# A nanobody against an acidic face of a colicin D immunity protein

The site on this target, a colicin D immunity protein domain-containing protein, mixes two kinds of chemistry. Its mostly helical surface carries nonpolar side chains among many aspartates and glutamates, with a little positive charge at one side. A binder has to cover the greasy part without stranding the neighboring carboxylates away from water or a partner.

Target sequence: MNQEKVKRILLGQIREYLDGEITKEEYEAMAEPFYSQYCHLIIETSFYKIFSETIPDCCIINVDEPGNEIEKERDFRKILTETYIRLKEVL

Starting nanobody (VHH), 126 residues: QVQLVESGGGPVEAGGSLRLSCAASGRTLSKYSIAWFRQAPGKEREFLSVLPAFSSGASIADSVKGRFTMSRDPAKITVYLQMNGLKPEDTAVYYCAAAIGFSSRGAEDESYYDDWGQGTQVTVSS

Numbering runs sequentially along each chain, with no antibody scheme. All the structures and binding effects described here are predicted by computation, and none has been measured.

In the starting model, the nanobody's F54 in CDR2 lies across the target's C58, I61 and I79. From CDR1, R27 and K31 reach acidic residues, while I100 and F102 in CDR3 rest along the target helix bearing D75, K78, E82 and R86. The framework residue K76 pairs with the target's D57. Each mutant is made from the best design so far and compared with it, and substitutions always refer to the nanobody.

## The three loops and the helical face

The first mutant combines K31E in CDR1 with I100F in CDR3, and the result is a large predicted loss. K31 forms salt bridges with the target's E65 and D75, while I100 sits against its D75, K78 and I79 and makes a backbone hydrogen bond to K78. The mutant has no reliable docked arrangement. A glutamate would face like charges and a phenyl ring might crowd the helix, but their effects cannot be separated.

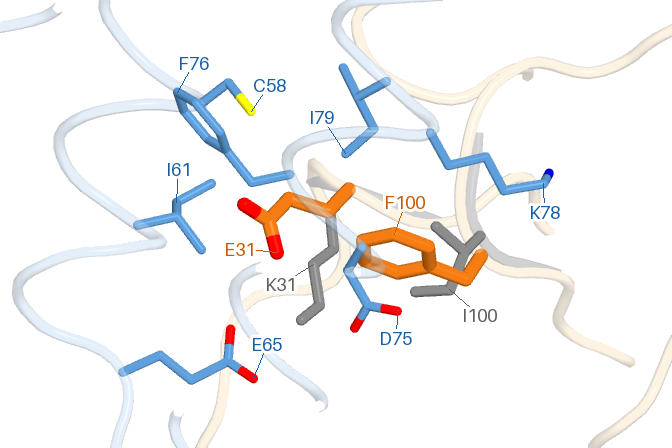
K31E and I100F overlaid on the earlier design's pose near target E65, D75, K78 and I79, with old side chains gray, new ones orange and target residues blue. These views use one predicted model apiece and draw its polar contacts as dashes; the text follows the consensus of the predictions, so the two can differ.

With S30G in CDR1 and F102L in CDR3, predicted affinity is much lower. S30 only grazes the target's I61, whereas F102 leans on its E82 and R86 and hydrogen-bonds to E82 through the backbone. The model cannot place the mutant with confidence. Leucine gives up a flat face that suits an arginine neighbor and glycine may loosen CDR1, so either could be responsible.

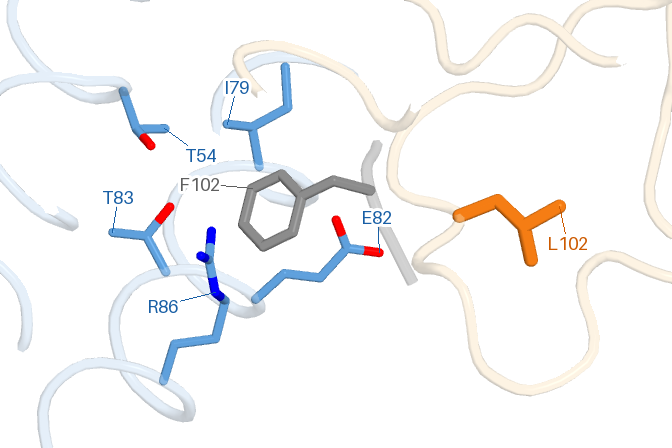
F102L overlaid on the earlier design's pose, beside target I79, E82 and R86.

Pairing F54N with F102L is expected to give a far weaker binder. The F54 ring covers the target's T54, C58, I61 and I79 and also meets its E53 and D57. A small polar amide would cover that patch poorly, and no dependable complex emerges. Because position 102 also loses its ring, the blame may be shared.

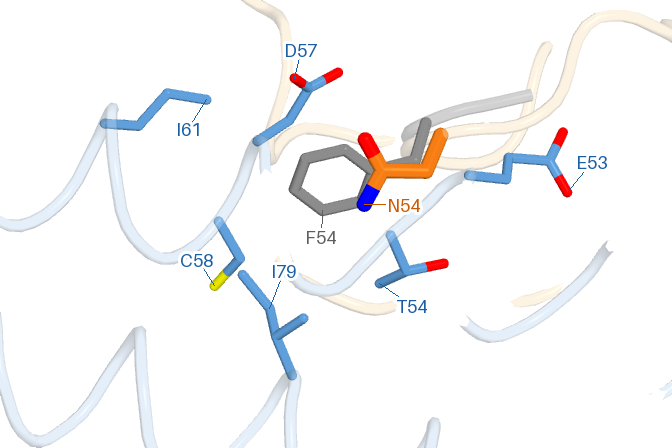
F54N overlaid on the earlier design's pose, among target T54, D57, C58, I61 and I79.

S30R together with I100L brings a predicted gain. Where serine scarcely reaches the target's I61, arginine lies along I61 and D57 and forms a salt bridge with D57. L100 keeps the contacts with the target's D75 and K78, including the backbone hydrogen bond, but loses I79. The added positive charge is the more plausible source of the gain, although neither substitution is tested alone. This mutant becomes the best design so far.

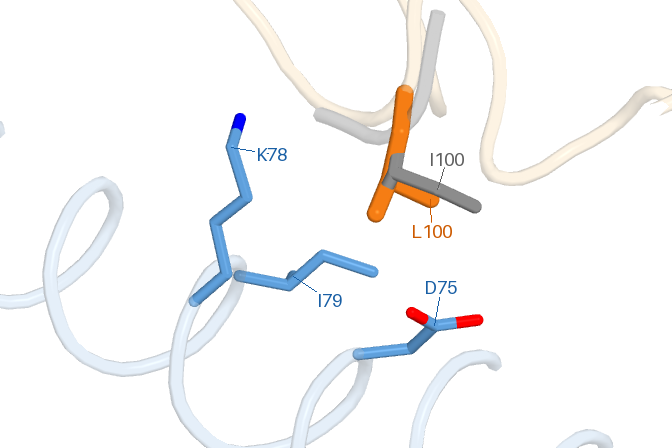
I100L beside target D75, K78 and I79.

The next mutant carries L100I and F102Y, and its predicted affinity is higher. The restored isoleucine again touches the target's I79. Tyrosine does what phenylalanine did, resting on the target's R86 with a backbone hydrogen bond to E82, and its hydroxyl has no evident partner. Elsewhere, the nanobody's Y112 gains a hydrogen bond to E82, while its T28 loses touch with the target's I61. Better seating of CDR3 may explain the gain, but the credit belongs to the pair. The best design so far now has R30, I100 and Y102.

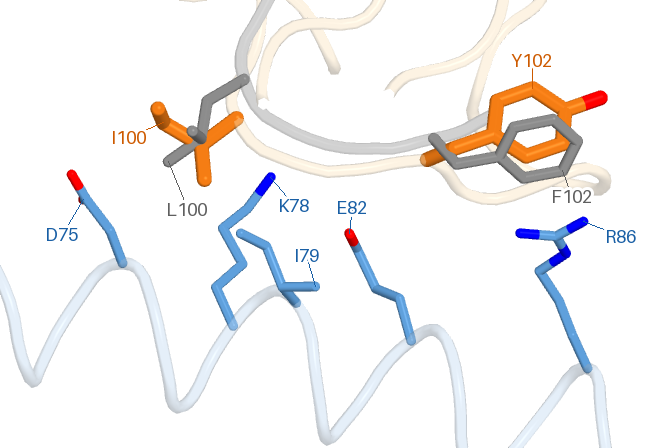
L100I and F102Y alongside target D75, K78, I79, E82 and R86.

## The CDR2 patch and the CDR1 loop

F54Q, made alone, produces a large predicted loss. In the best design so far, the ring spans the target's T54, D57, C58, I61 and I79, and with glutamine there is no convincing binding mode. Glutamine has reasonable reach but is flexible and ends in a polar group. This suggests that the patch needs a broad nonpolar surface.

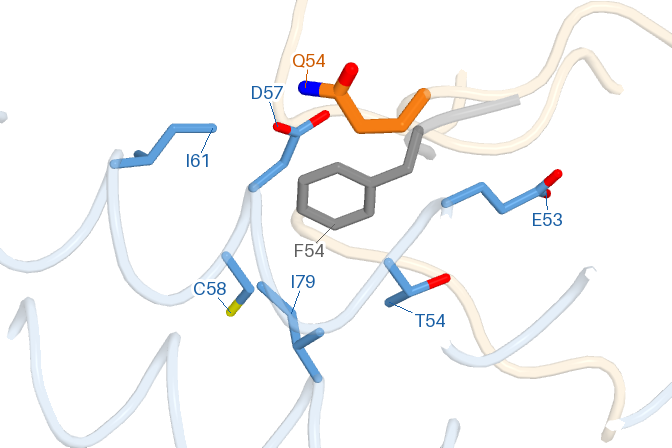
F54Q overlaid on the earlier design's pose, near target T54, C58, I61 and I79.

I34L, in CDR1, is expected to make a much stronger binder. Neither side chain is in sustained contact with the target, so direct contacts do not explain the result. The visible difference is that the nanobody's T28 once more rests on the target's I61. Position 34 usually points into the core of a VHH, and moving the side chain's branch point may settle CDR1 into a better shape. L34 is carried forward in the new best design so far.

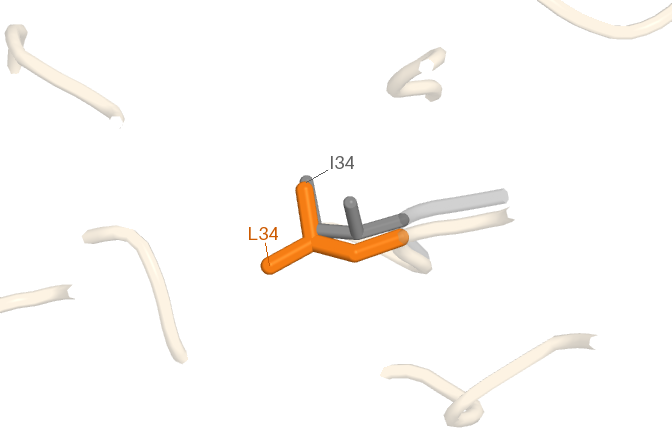
I34L, with no target residue close enough to be drawn.

Predicted affinity falls sharply with K31N. The lysine bridges the target's E65 and D75, and the asparagine mutant cannot be docked with any assurance. Asparagine can still make hydrogen bonds, but it is short and neutral. The likely requirement is a positive charge that reaches both carboxylates, which also fits the earlier mutant containing K31E.

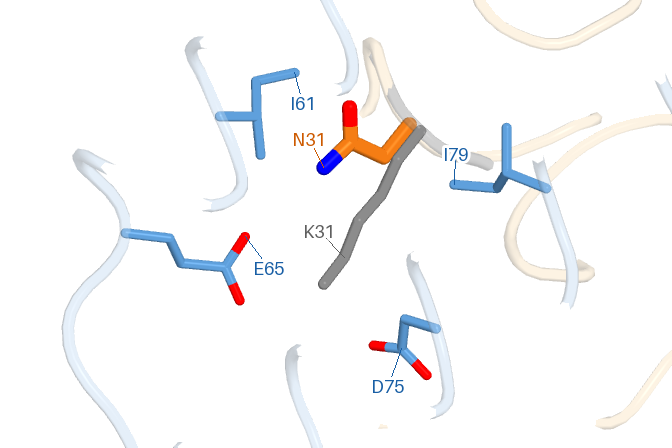
K31N overlaid on the earlier design's pose, near target E65 and D75.

## The patch around I61 and its edges

Combining R27I with F54R leads to a large predicted loss. R27 lies against the target's E65 and forms a salt bridge with it, which isoleucine cannot do. Arginine at 54 might seem suited to the nearby target D57, but it would also bring charge onto the nonpolar surface that the ring covers. The mutant's position on the target is uncertain, and both changes are suspects.

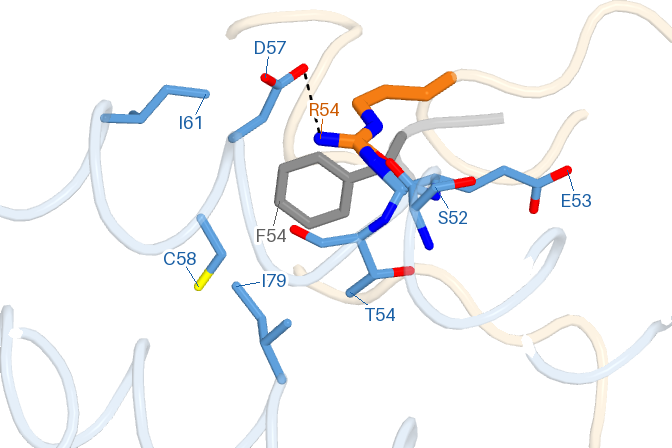
F54R with target E53, T54, D57, C58, I61 and I79.

F54T by itself is expected to be a much weaker binder. The ring's spread of contacts from the target's T54 to I79 gives way to a complex that cannot be modelled reliably. Threonine is probably too short and too polar to cover that area. As with glutamine, this single change is enough to upset the predicted interface.

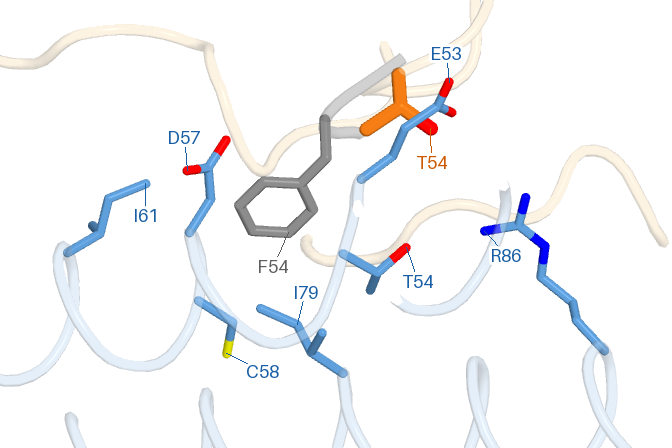
F54T with target T54, D57, C58, I61 and I79.

For T28S with K31N, predicted affinity is far lower. Serine lacks the methyl group that may help T28 sit on the target's I61, and asparagine removes the charge held between its E65 and D75. No trustworthy complex results. Since K31N does this alone, the mutant says little about position 28.

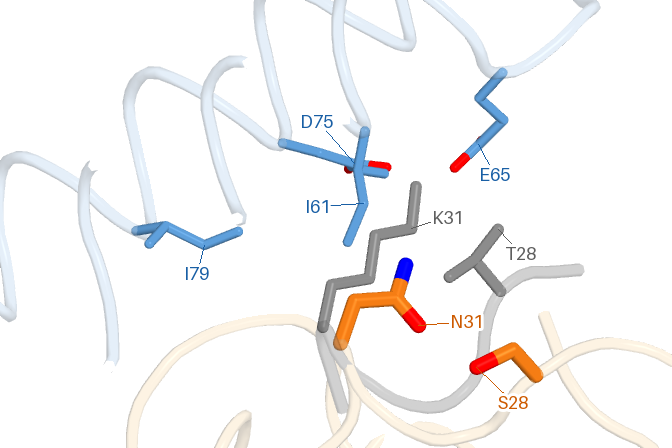
T28S and K31N overlaid on the earlier design's pose, near target I61, E65 and D75.

F54L and Y102K together give a large predicted loss. Leucine keeps position 54 hydrophobic but offers the target's C58, I61 and I79 less surface. Lysine replaces the ring that lies on the target's R86 with a like charge, though the acidic E82 is also close. The model finds no settled binding mode, and the two substitutions cannot be weighed separately.

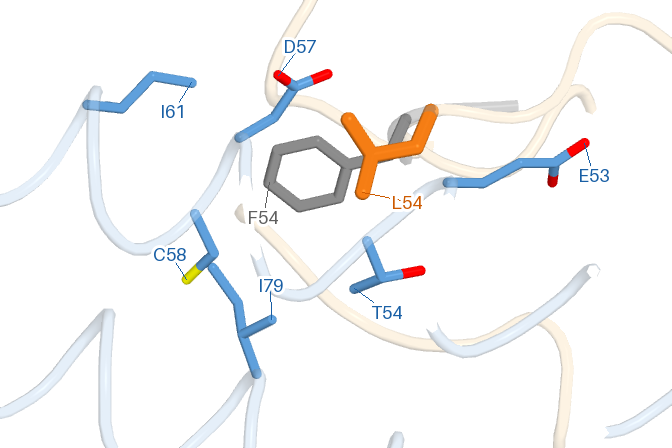
F54L overlaid on the earlier design's pose, among target T54, C58, I61 and I79.

The mutant with S55V in CDR2 and S103T in CDR3 is expected to bind far more weakly. Here a complex can still be modelled. V55 presses against the target's E53, which serine only brushes, and T103 stays as marginal to the target's E82 as S103 was. The nanobody's T28, however, leaves the target's I61. These shifts hardly explain so large a loss, although valine may shield a carboxylate from water, and β-branched residues may strain either loop.

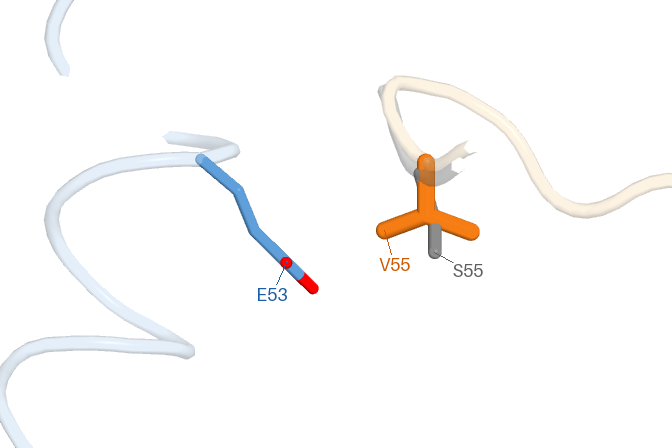
S55V beside target E53.

With R27I and F54L, predicted affinity is much lower. The salt bridge from R27 to the target's E65 is no longer possible, the cover over its I61 and I79 shrinks, and the docking becomes unreliable. Both mutants containing L54 carry another substitution, so it remains open whether leucine alone could stand in for the ring.

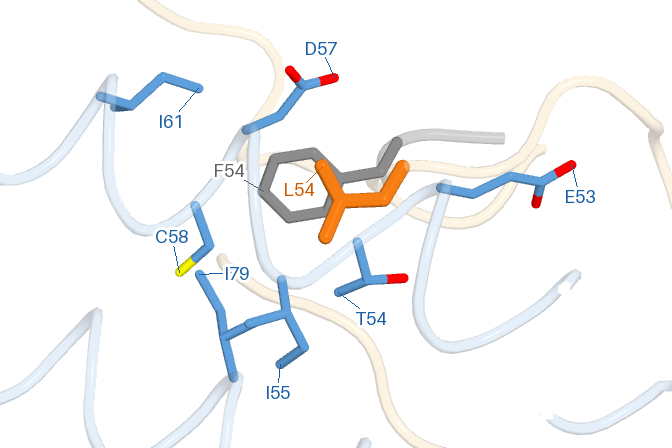
F54L overlaid on the earlier design's pose, near target D57, C58, I61 and I79.

A large predicted loss follows F54R combined with Y102H. Arginine puts a charged group where phenylalanine covers the target's nonpolar patch, and histidine offers its R86 a smaller, more polar ring than tyrosine does. No well-defined complex is found. Given the other results at 54, the arginine could be sufficient, which leaves histidine's effect unknown.

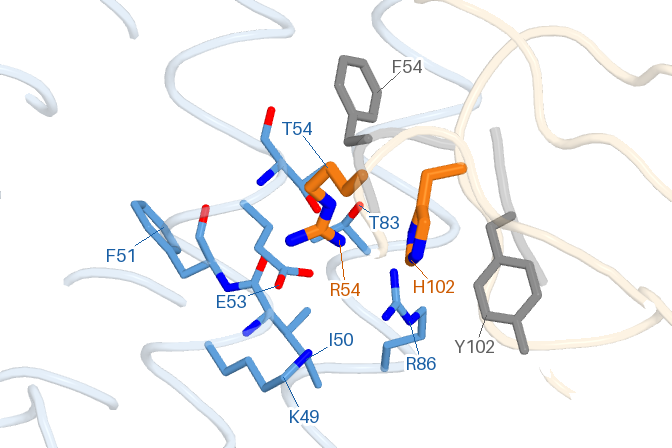
F54R and Y102H overlaid on the earlier design's pose, with target E53, T54, T83 and R86.

## Around E82, D57 and E65

G101T with S103N, both in CDR3, is expected to yield a much weaker binder. G101 passes lightly over the target's I79 and E82, and S103 just reaches E82, yet the mutant has no credible placement. Such light contacts do not account for the result. Glycine may provide a backbone conformation or the clearance that seats I100 and Y102, but an effect of N103 cannot be excluded.

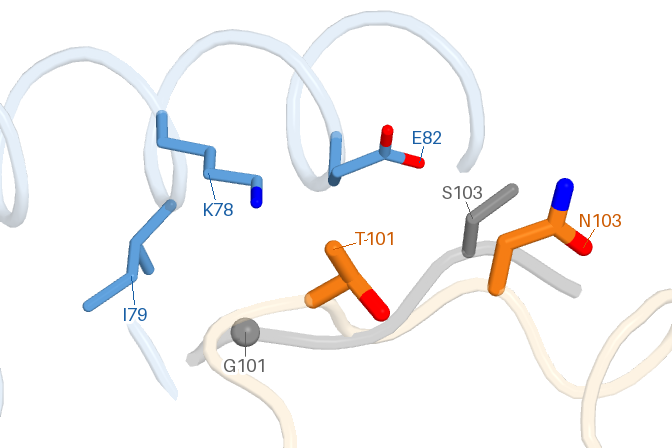
G101T and S103N near target K78, I79 and E82.

Y112D, further along CDR3, makes predicted affinity far lower. The tyrosine lies against the target's E82 and hydrogen-bonds to it, while aspartate keeps no lasting contact with the target. The shorter side chain probably cannot reach, and its charge would be unwelcome near a glutamate.

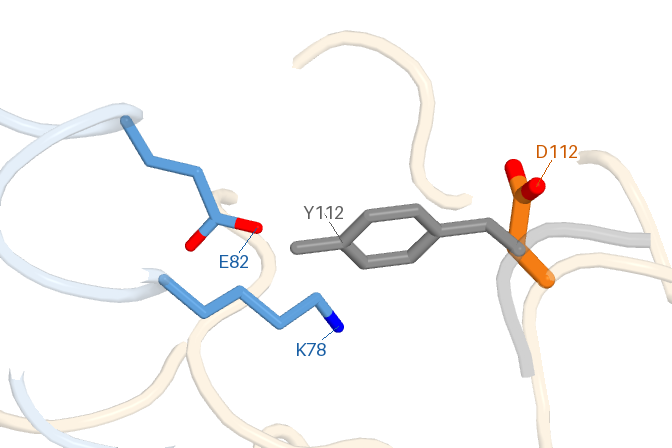
Y112D with target K78 and E82.

Reversing the charge in CDR1 with R30D causes a large predicted loss. In the best design so far, R30 rests against the target's D57, although the salt bridge seen when it was introduced is no longer evident. The aspartate mutant cannot be positioned confidently. Serine is tolerated here in the starting design, so repulsion from D57 is a likelier explanation than the loss of arginine alone.

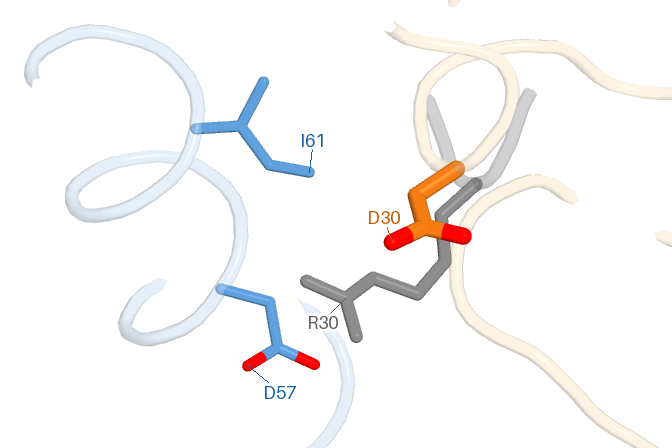
R30D overlaid on the earlier design's pose, beside target D57 and I61.

R27K together with S103H is expected to be a far weaker binder. Lysine keeps the positive charge but holds no persistent contact, so both the salt bridge and the packing against the target's E65 disappear. H103, like serine, only skims the target's E82. The contacts suggest that arginine's reach and broad guanidinium group matter, though histidine may contribute to the loss.

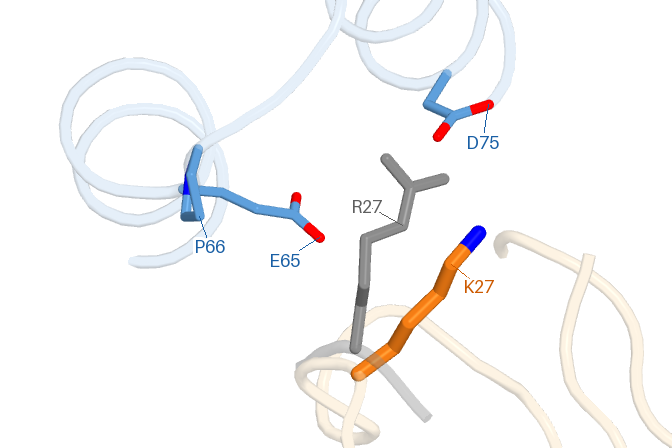
R27K near target E65, P66 and D75.

## What this target wants from a binder

The best design overall carries S30R, I34L and F102Y. It has a confidently modelled interface and is expected to be a much stronger binder than the starting nanobody.

Final sequence: QVQLVESGGGPVEAGGSLRLSCAASGRTLRKYSLAWFRQAPGKEREFLSVLPAFSSGASIADSVKGRFTMSRDPAKITVYLQMNGLKPEDTAVYYCAAAIGYSSRGAEDESYYDDWGQGTQVTVSS

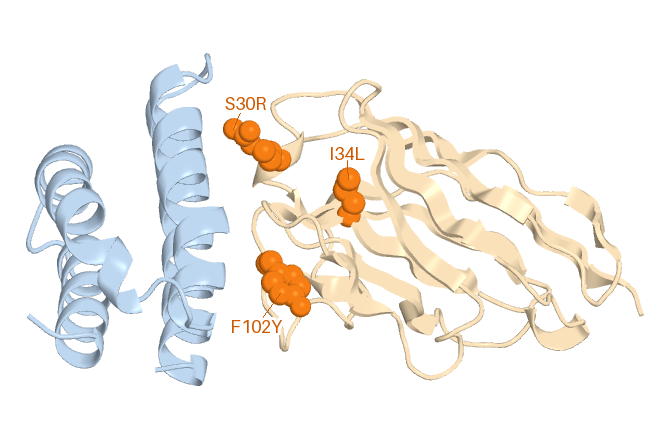
The whole final complex, with the target pale blue, the nanobody pale orange and the side chains that differ from the start shown as orange spheres.

The predictions favor a broad hydrophobic ring over the target's C58, I61 and I79, supplied by the nanobody's F54. Beside it, they favor long, positively charged side chains in CDR1: K31 between the target's E65 and D75, R27 at E65, and R30 against D57. The nanobody's T28 adds contact with the target's I61, and L34 appears to help from behind the interface.

In CDR3, the favored arrangement has an aliphatic residue at 100, with isoleucine reaching the target's I79, and an aromatic ring at 102 against its R86. Both hydrogen-bond to the helix through their backbones, and the nanobody's Y112 adds a hydrogen bond to the target's E82. The evidence for 27, 100 and 102 comes from paired substitutions, so it is less firm than that for 31, 34, 54 and 112.

The predictions argue against polar replacements for F54, removal of the charge at 31, and acidic side chains facing the target's carboxylates, as at 30 and 112. They also suggest keeping G101, S55 and S103 small: these residues hardly touch the target, yet every paired change that enlarges them brings a large predicted loss.